# A two-helix minibinder on a bacterial cyclic nucleotide-binding domain

The target, a bacterial cyclic nucleotide-binding domain-containing protein: MFNEINILRAMPIFKNIEIGKLEKIFNLLHLVKIKKGDVLIKEDEIAREFYILLSGQYKISFKNGKHITLDKKGDFIGWATIIAAPKYLGTGIALTDGDAFKLTRQDFMDLLISDSEIGNQIMANGSELTAKHL

The starting binder, 89 residues long: SSSSSSSSSSGSSSAERLKRLISQAIWLFPIIIINILYYIKYKKEYDETDDDDDKEEIEEILRDLKRFLPFQIKFFISLLKEIIEVILN

Backbone model:
Amino acid sequence: MFNEINILRAMPIFKNIEIGKLEKIFNLLHLVKIKKGDVLIKEDEIAREFYILLSGQYKISFKNGKHITLDKKGDFIGWATIIAAPKYLGTGIALTDGDAFKLTRQDFMDLLISDSEIGNQIMANGSELTAKHL
Amino acid sequence: SSSSSSSSSSGSSSAERLKRLISQAIWLFPIIIINILYYIKYKKEYDETDDDDDKEEIEEILRDLKRFLPFQIKFFISLLKEIIEVILN
């Protein structure tokens, strides 16, 4: 548990959130095994799930032909739809086997709305990160 | 980018805090406008669509926007209040 909470503390989207509040976020996470070739998110599908990467390599491809590779523990797939869009903006495919935490959009939004300290901080962090990931 | 952990003991200045708050507000405002436009777009599509499966999918999007937009607007208002407080103090 404490090692997993330290992963969350290191994530830019969760910066400046106290440990007690991070535990609330952690309690929404489900550990999943990812297989090479799995499609985690698919462009233009309704964004229902997000992933926090623990291991493996992943490719996010966008409509404009651009792509990014995610391979760092704590990388977050799908988070931009928290802020800006109801549907995934790209397609995320596993290039290797790996582990991830899965988080449902519904559970996360419920937490952000019900706990304004968490919600306000996530909005602040997310607006900052959106500029970074252009 | 990661904030450098400048452990300067002089504390955060009001100017740095104000700059950060204004930047957040400037960035968040267009996002709220875009989400309002999404709501209008999907509301129009819902009214124009006859297929029950398509309506259900659009309804899910509208439901999420109805929940999230008030939260975004509330957060934006709180940013403006905090900016005003920093300016007045």

The site combines a greasy patch (target Ile83, Ala84, Met109, Ile113 and Met123), loops bearing Ile46 and Pro86, and charged residues such as Arg48 and Asp110. The binder meets it with two helices: the first presents Trp27, Ile31 and Tyr38, and the second a stripe running from Glu57 to Phe75.

All structures and binding effects here are predictions, and no binder was made or tested. Each variant is built on, and compared with, the working design, meaning the best one so far.

## The second helix and the N-terminal tail

The variant S2E/E60F/R67Q/F75M ranks worse. In the starting binder, Glu60 and Arg67 form salt bridges with target Arg48 and Asp110, while Phe75 rests against target Asn120, Met123 and Ala124. The mutations remove both charges and the ring, and also alter the tail. The variant has no reliable placement on the target, so the cost cannot be traced to one change.

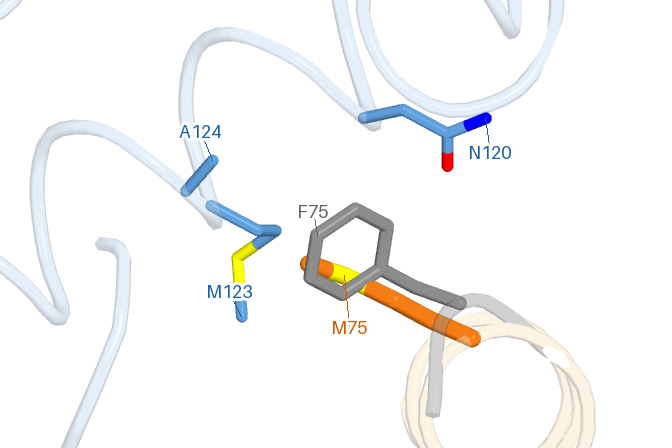
F75M beside target Asn120, Met123 and Ala124, with the old side chain in gray, the new one in orange and target residues in blue. Here and below, any dashes link polar atoms that lie close in one sampled model; the discussion ignores those that don't recur across predictions.

S1W is predicted to be neutral and is not kept. Neither serine nor tryptophan makes a lasting contact from the tip of the binder's tail, so the large ring has no partner.

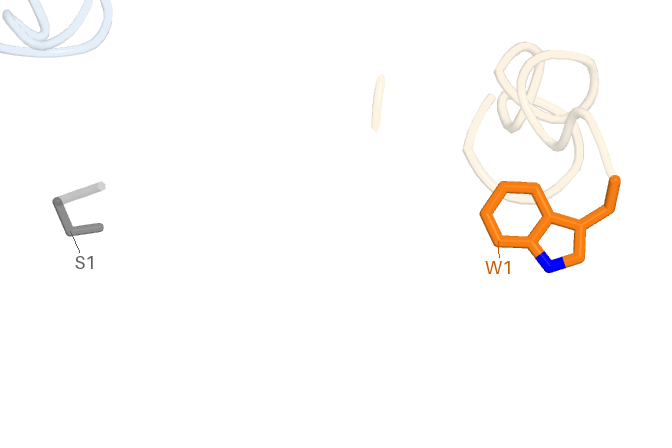
S1W, with the old binder laid onto the new pose and no target residue near enough to draw.

## The first helix and the target's last helix

S23R/W27F ranks better and becomes the working design. Binder Trp27 lay against target Thr130, Ala131 and Leu134, and the smaller phenylalanine keeps the last two. Arg23 just reaches target Ala131, where serine had no regular partner. A compact ring and a longer neighbor may suit this helix surface, though their contributions cannot be separated.

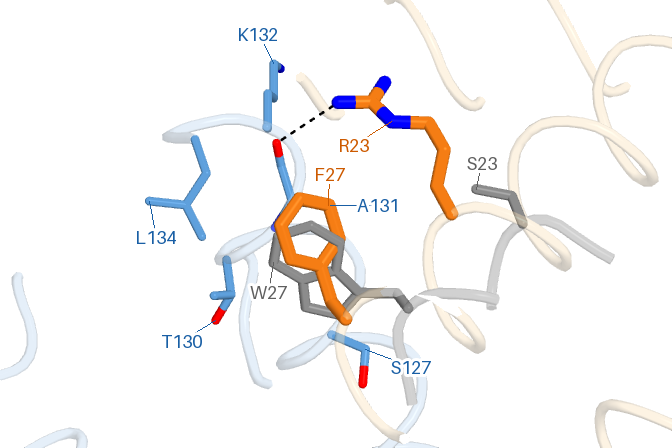
W27F and S23R with target Ser127, Thr130, Ala131, Lys132 and Leu134.

Predicted binding is sharply reduced by R20M/E57K/I61V/F75M. Binder Arg20 touched target Glu128, Glu57 and Ile61 covered target Ile46, and Phe75 sat over Met123. Lys57 would bring a positive charge near target Arg48, and Val61 offers less nonpolar surface. Either could hurt, but the modelled complex is too uncertain to say.

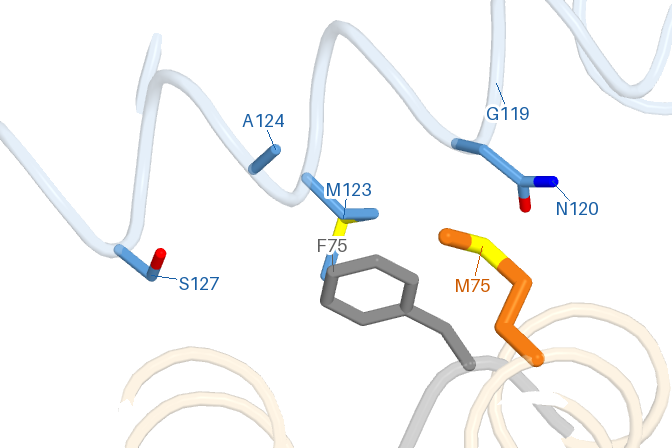
F75M with target Gly119, Asn120, Met123, Ala124 and Ser127.

R23Y/Y38F/E60D/R67E ranks far lower, also without a dependable binding position. The binder loses Arg23, the hydroxyl of Tyr38 near target Pro86, and some of Glu60's reach toward target Arg48. Charge reversal at 67 is a natural suspect, since it sets an acid where arginine paired with target Asp110.

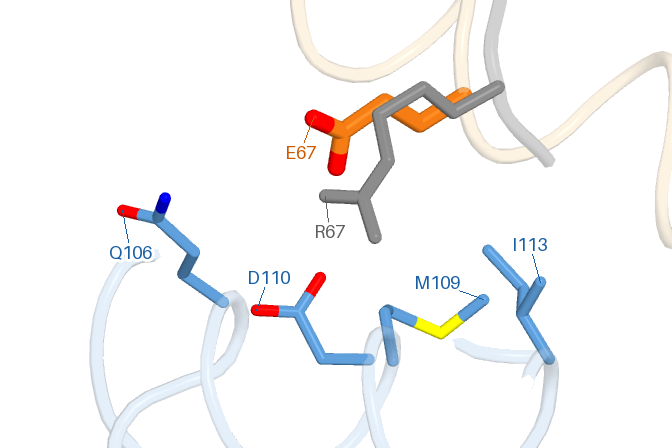
R67E with target Gln106, Met109, Asp110 and Ile113.

S1E/Q24K is computed to be unfavorable. Binder position 1 stays clear of the target, but Lys24 only grazes target Ala124 and Ser127, against which glutamine sat snugly. Binder Gln72 gains a contact with target Met123, which does not rescue the variant. A long, charged side chain may fit poorly against these two small residues.

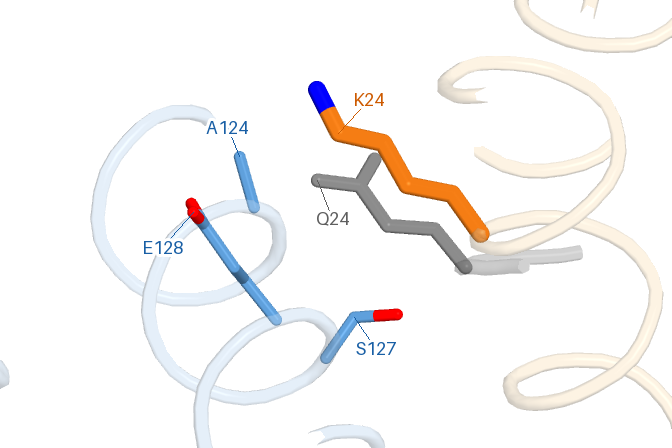
Q24K with target Ala124, Ser127 and Glu128.

R20I/R23E ranks worse. Binder Ile20 gives up the arginine's contact with target Glu128, and Glu23 merely brushes target Ala131, as Arg23 did. Although binder Gln24 gains a hydrogen bond to target Ser127, trading two positive charges for a negative one probably suits the surroundings of Glu128 badly.

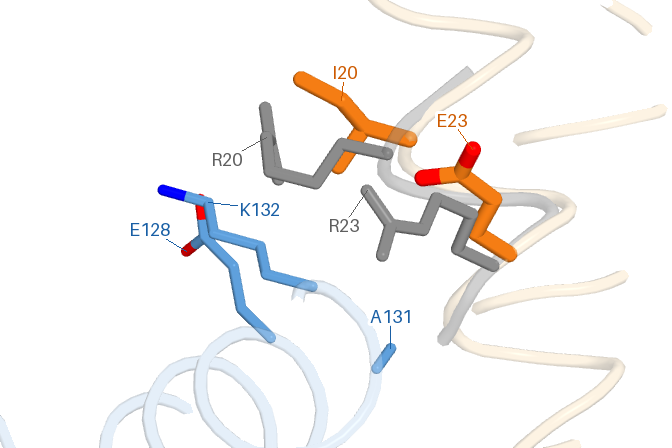
R23E and R20I with target Glu128, Ala131 and Lys132.

## The central patch and its charged rim

E57Q/R67H is predicted to be deleterious. Binder Gln57 has only a faint contact with target Ile46. His67, shorter than arginine and mostly uncharged, loses the salt bridge to target Asp110 and hardly reaches Ile113. Binder Tyr38 and Ile61 also come away from target Pro86, suggesting that the loosening extends beyond the mutated residues.

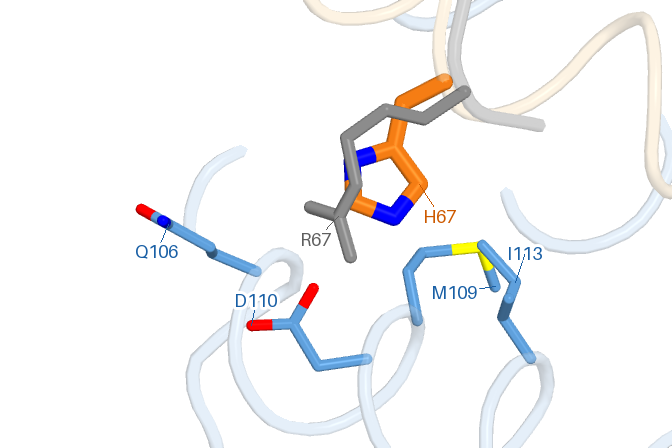
R67H with target Gln106, Met109, Asp110 and Ile113.

With S9A/Q24N/I31L/F68M, predicted binding is improved, and all four mutations enter the working design. Binder Asn24 stays against target Ala124 and adds a hydrogen bond to Ser127, while Leu31 touches target Ala84 as well as Ile83. Met68 keeps target Met109 and Leu112 but gives up the phenylalanine's contacts with Ile82, Ile113 and Met123. Ala9 remains off the interface.

Elsewhere, binder Arg23 now engages target Ser127 and Glu128, and Tyr42 reaches target Pro86, while Phe27 leaves target Ala131 and Phe75 leaves Ala124. Flexible methionine may let the helices settle differently, but no single mutation can be credited.

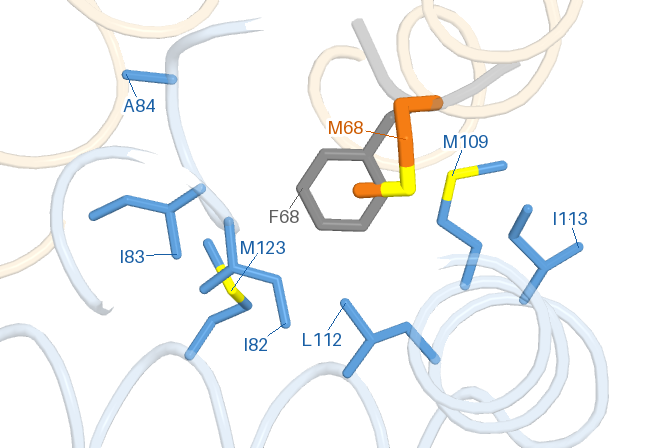
F68M with target Ile82, Ile83, Ala84, Met109, Leu112, Ile113 and Met123.

R23L/Y42E/R67Q/M68F ranks much worse. Binder Leu23 loses the arginine's hold on target Ser127, Glu128 and Ala131, and Glu42 loses the tyrosine's contacts with target Pro86 and Lys87. Gln67 hydrogen-bonds to target Gln106 and Asp110 but cannot form a salt bridge. The binder shifts, and the restored Phe68 lies against target Ile82, Ala84, Ala85 and Pro86, away from Met109.

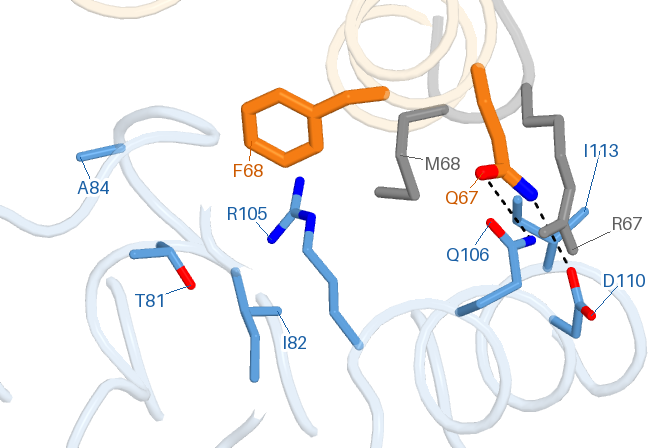
M68F and R67Q with nearby target residues, including Ile82, Ala84, Gln106, Asp110 and Ile113.

I34V, which removes just one methylene group, ranks lower. Both binder side chains only skim target Ala84, so the direct contact explains little. However, binder Arg23 loses its hydrogen bond to target Ser127, and Met68 loses target Leu112. Isoleucine's extra bulk may help seat the helices.

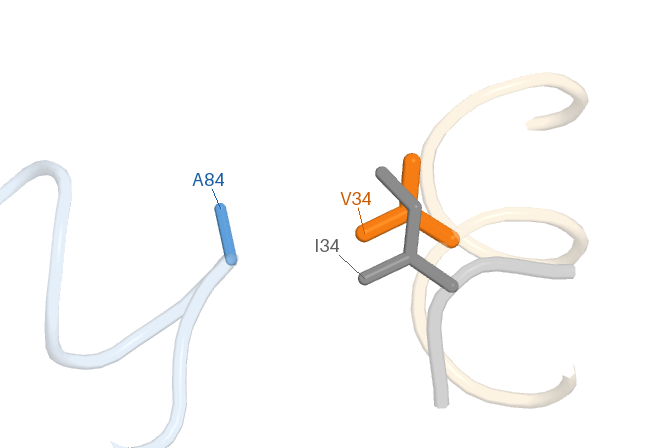
I34V beside target Ala84.

F27L/Y42F/E60D/R67Q is computed to be strongly unfavorable. In the working design, binder Phe27 spreads over target Ile83, Gly126, Ser127 and Thr130, a surface that leucine may cover less well. Tyr42 also loses its hydroxyl, and both the Glu60 and Arg67 salt bridge partners are altered. No trustworthy arrangement emerges to show which change matters most.

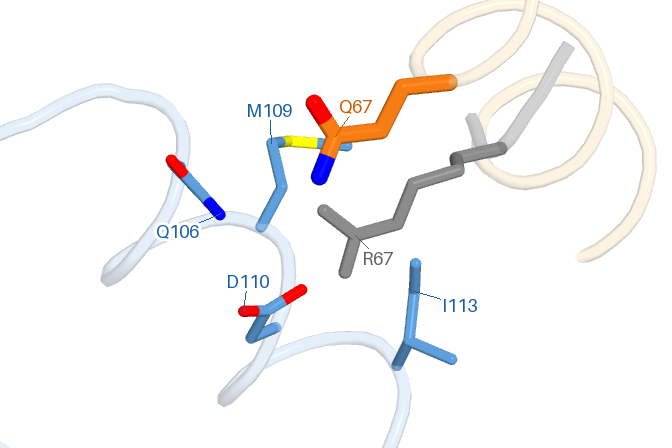
R67Q with target Gln106, Met109, Asp110 and Ile113.

## The surface around target Met123

Predicted binding is greatly reduced for R23H/R67A/F71L/F75S. Binder Leu71 retains target Leu112, Gly119 and Met123, and Ser75 stays against target Asn120 and Met123, adding a hydrogen bond to the Asn120 backbone. The clearer losses are at the arginines: His23 only grazes target Glu128, and Ala67 keeps just a trace of contact with target Ile113. New contacts from binder Phe27, Leu28 and Leu31 do not make up the difference.

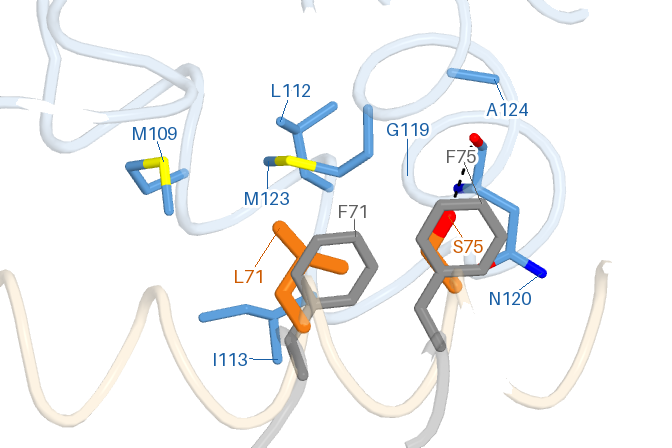
F71L and F75S with nearby target residues, including Leu112, Gly119, Asn120, Met123 and Ala124.

E16A/F71L/I83R/V86L also ranks far lower. Binder positions 16, 83 and 86 are off the interface before and after, but this time Leu71 keeps only target Leu112. Binder Arg23 also lets go of target Ser127 and Glu128, and Met68 of Leu112. Both variants carrying F71L fare badly, which hints that the ring is useful, although the other three mutations here could disturb the binder's own fold.

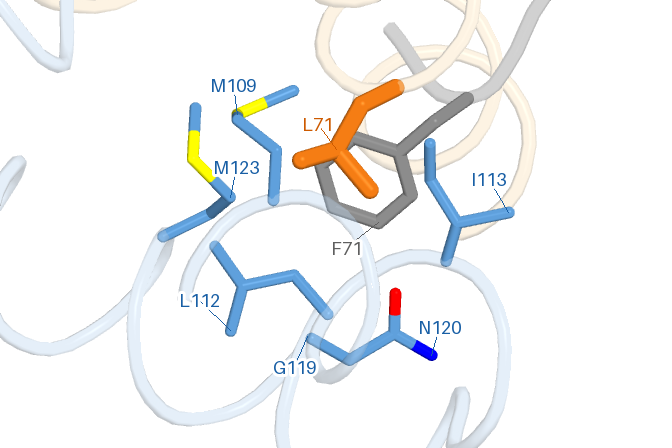
F71L with nearby target residues, including Leu112, Gly119 and Met123.

L28A is predicted to be beneficial and joins the working design. Binder Leu28 had only a glancing contact with target Met123, and alanine has none. Nonpolar contacts of binder Glu60, Asp64 and Met68 with target Arg48, Arg105 and Leu112, respectively, also disappear, so the contacts do not explain the gain. Alanine may relieve crowding or favor the helix.

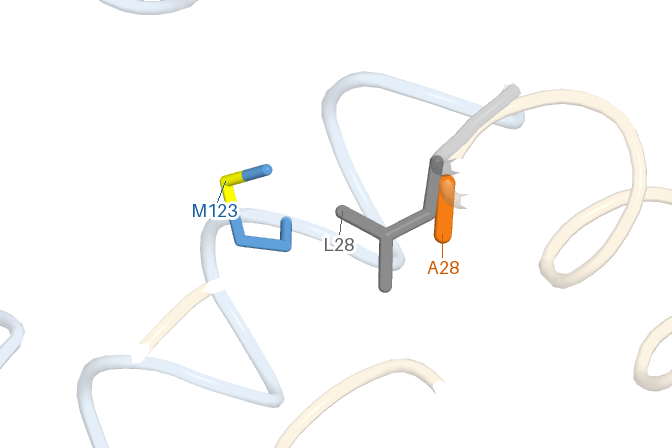
L28A beside target Met123.

F27M/I34E/Y42E/D64K ranks far worse, and its position on the target is unresolved. The binder loses the Phe27 ring, and acids replace Ile34 and Tyr42, which lay against target Ala84 and Pro86. Lysine displaces Asp64, which hydrogen-bonded to target Gln106. Burying charges against a nonpolar loop is a plausible cost, though only one of several.

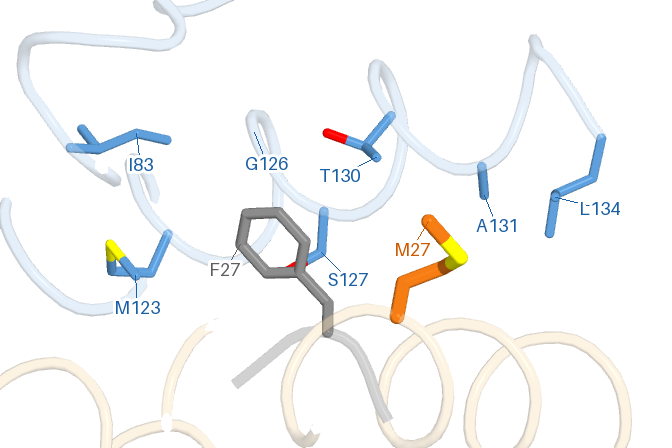
F27M with nearby target residues, including Ile83, Met123, Gly126, Ser127 and Thr130.

## The Arg48 edge and the binder's outer positions

E57D leaves predicted binding unchanged and is not carried forward. Binder Asp57 keeps target Ile46 and forms a salt bridge with Arg48, while Glu60 regains close packing against that arginine. A second acid may add little when Glu60 already pairs with the same charge.

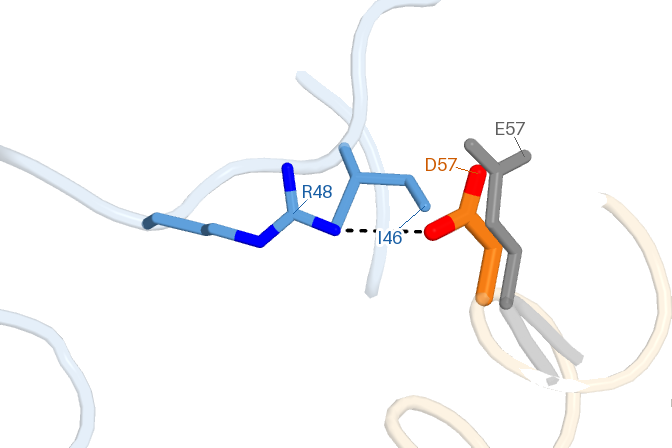
E57D with target Ile46 and Arg48.

A15K ranks about the same, so the working design keeps its alanine. Neither side chain engages the target from this point early in the binder's first helix, and the added charge finds no partner across the interface.

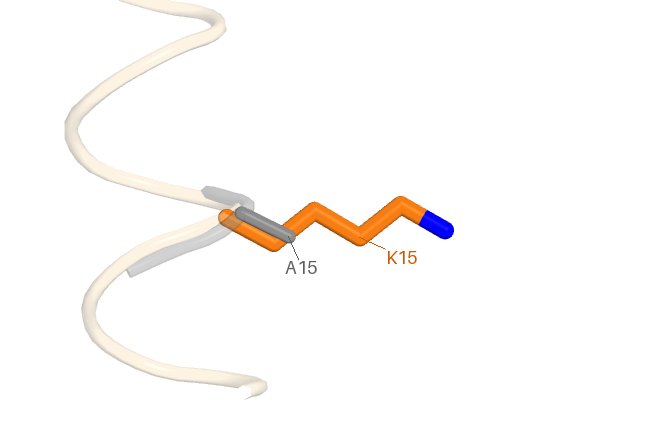
A15K, with no target residue close enough to be shown.

S4A/L79N is computed to be neutral and is not adopted. Both binder positions lie outside the interface. Binder Arg23 picks up a hydrogen bond to the backbone of target Ala124 and a contact with Ser127, without a clear change in rank.

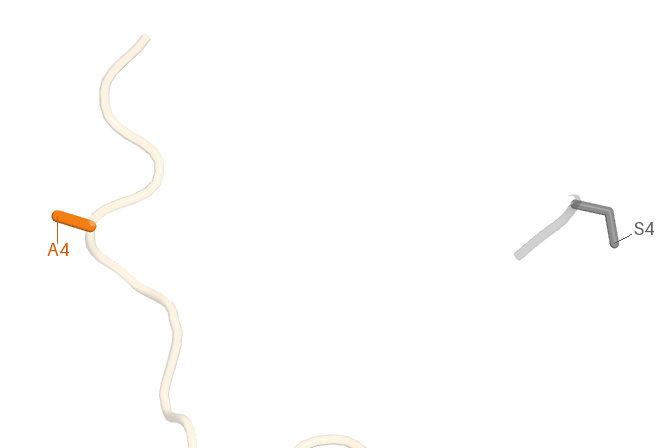
S4A, with the old binder overlaid on the new pose and no target residue within drawing range.

## What this target wants from a binder

The best design overall carries S9A/S23R/Q24N/W27F/L28A/I31L/F68M. It ranks far better than the starting binder, and its interface is predicted with confidence.

Its sequence: SSSSSSSSASGSSSAERLKRLIRNAIFAFPLIIINILYYIKYKKEYDETDDDDDKEEIEEILRDLKRMLPFQIKFFISLLKEIIEVILN

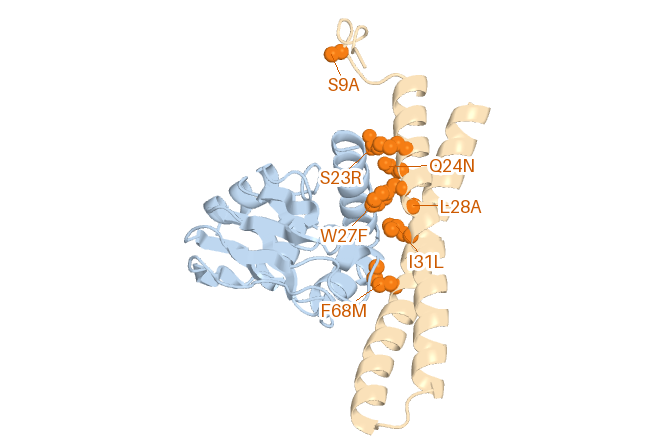
The final complex, with the target in pale blue, the binder in pale orange and side chains that differ from the start as orange spheres.

The predictions favor a nonpolar center built from both binder helices. Phe27 and Leu31 cover target Ile83, Met68 meets target Met109 and Ile113, and Phe71 and Phe75 flank target Met123. Binder Ile34, Tyr38, Tyr42, Ile61 and Leu65 line the target loop from Ala84 to Lys87. Isoleucine is preferred to valine at 34, yet alanine beats leucine at 28, so bulk has to be judged position by position.

Around that center, they favor matched polar partners: binder Arg23 by target Glu128, Asn24 at Ser127, Glu60 at Arg48, Asp64 at Gln106, and Arg67 bridging to Asp110 while its stem lies against Met109 and Ile113. Either acid serves at binder position 57, and the tail changes tried add no evident benefit.

The changes to avoid are replacing Arg23 or Arg67, altering Glu60, removing the rings at 27, 71 or 75, and putting acids against the Pro86 loop. Every variant that does so ranks lower, but each carries other mutations too, so these cautions are less certain than the preferences at 28 and 34.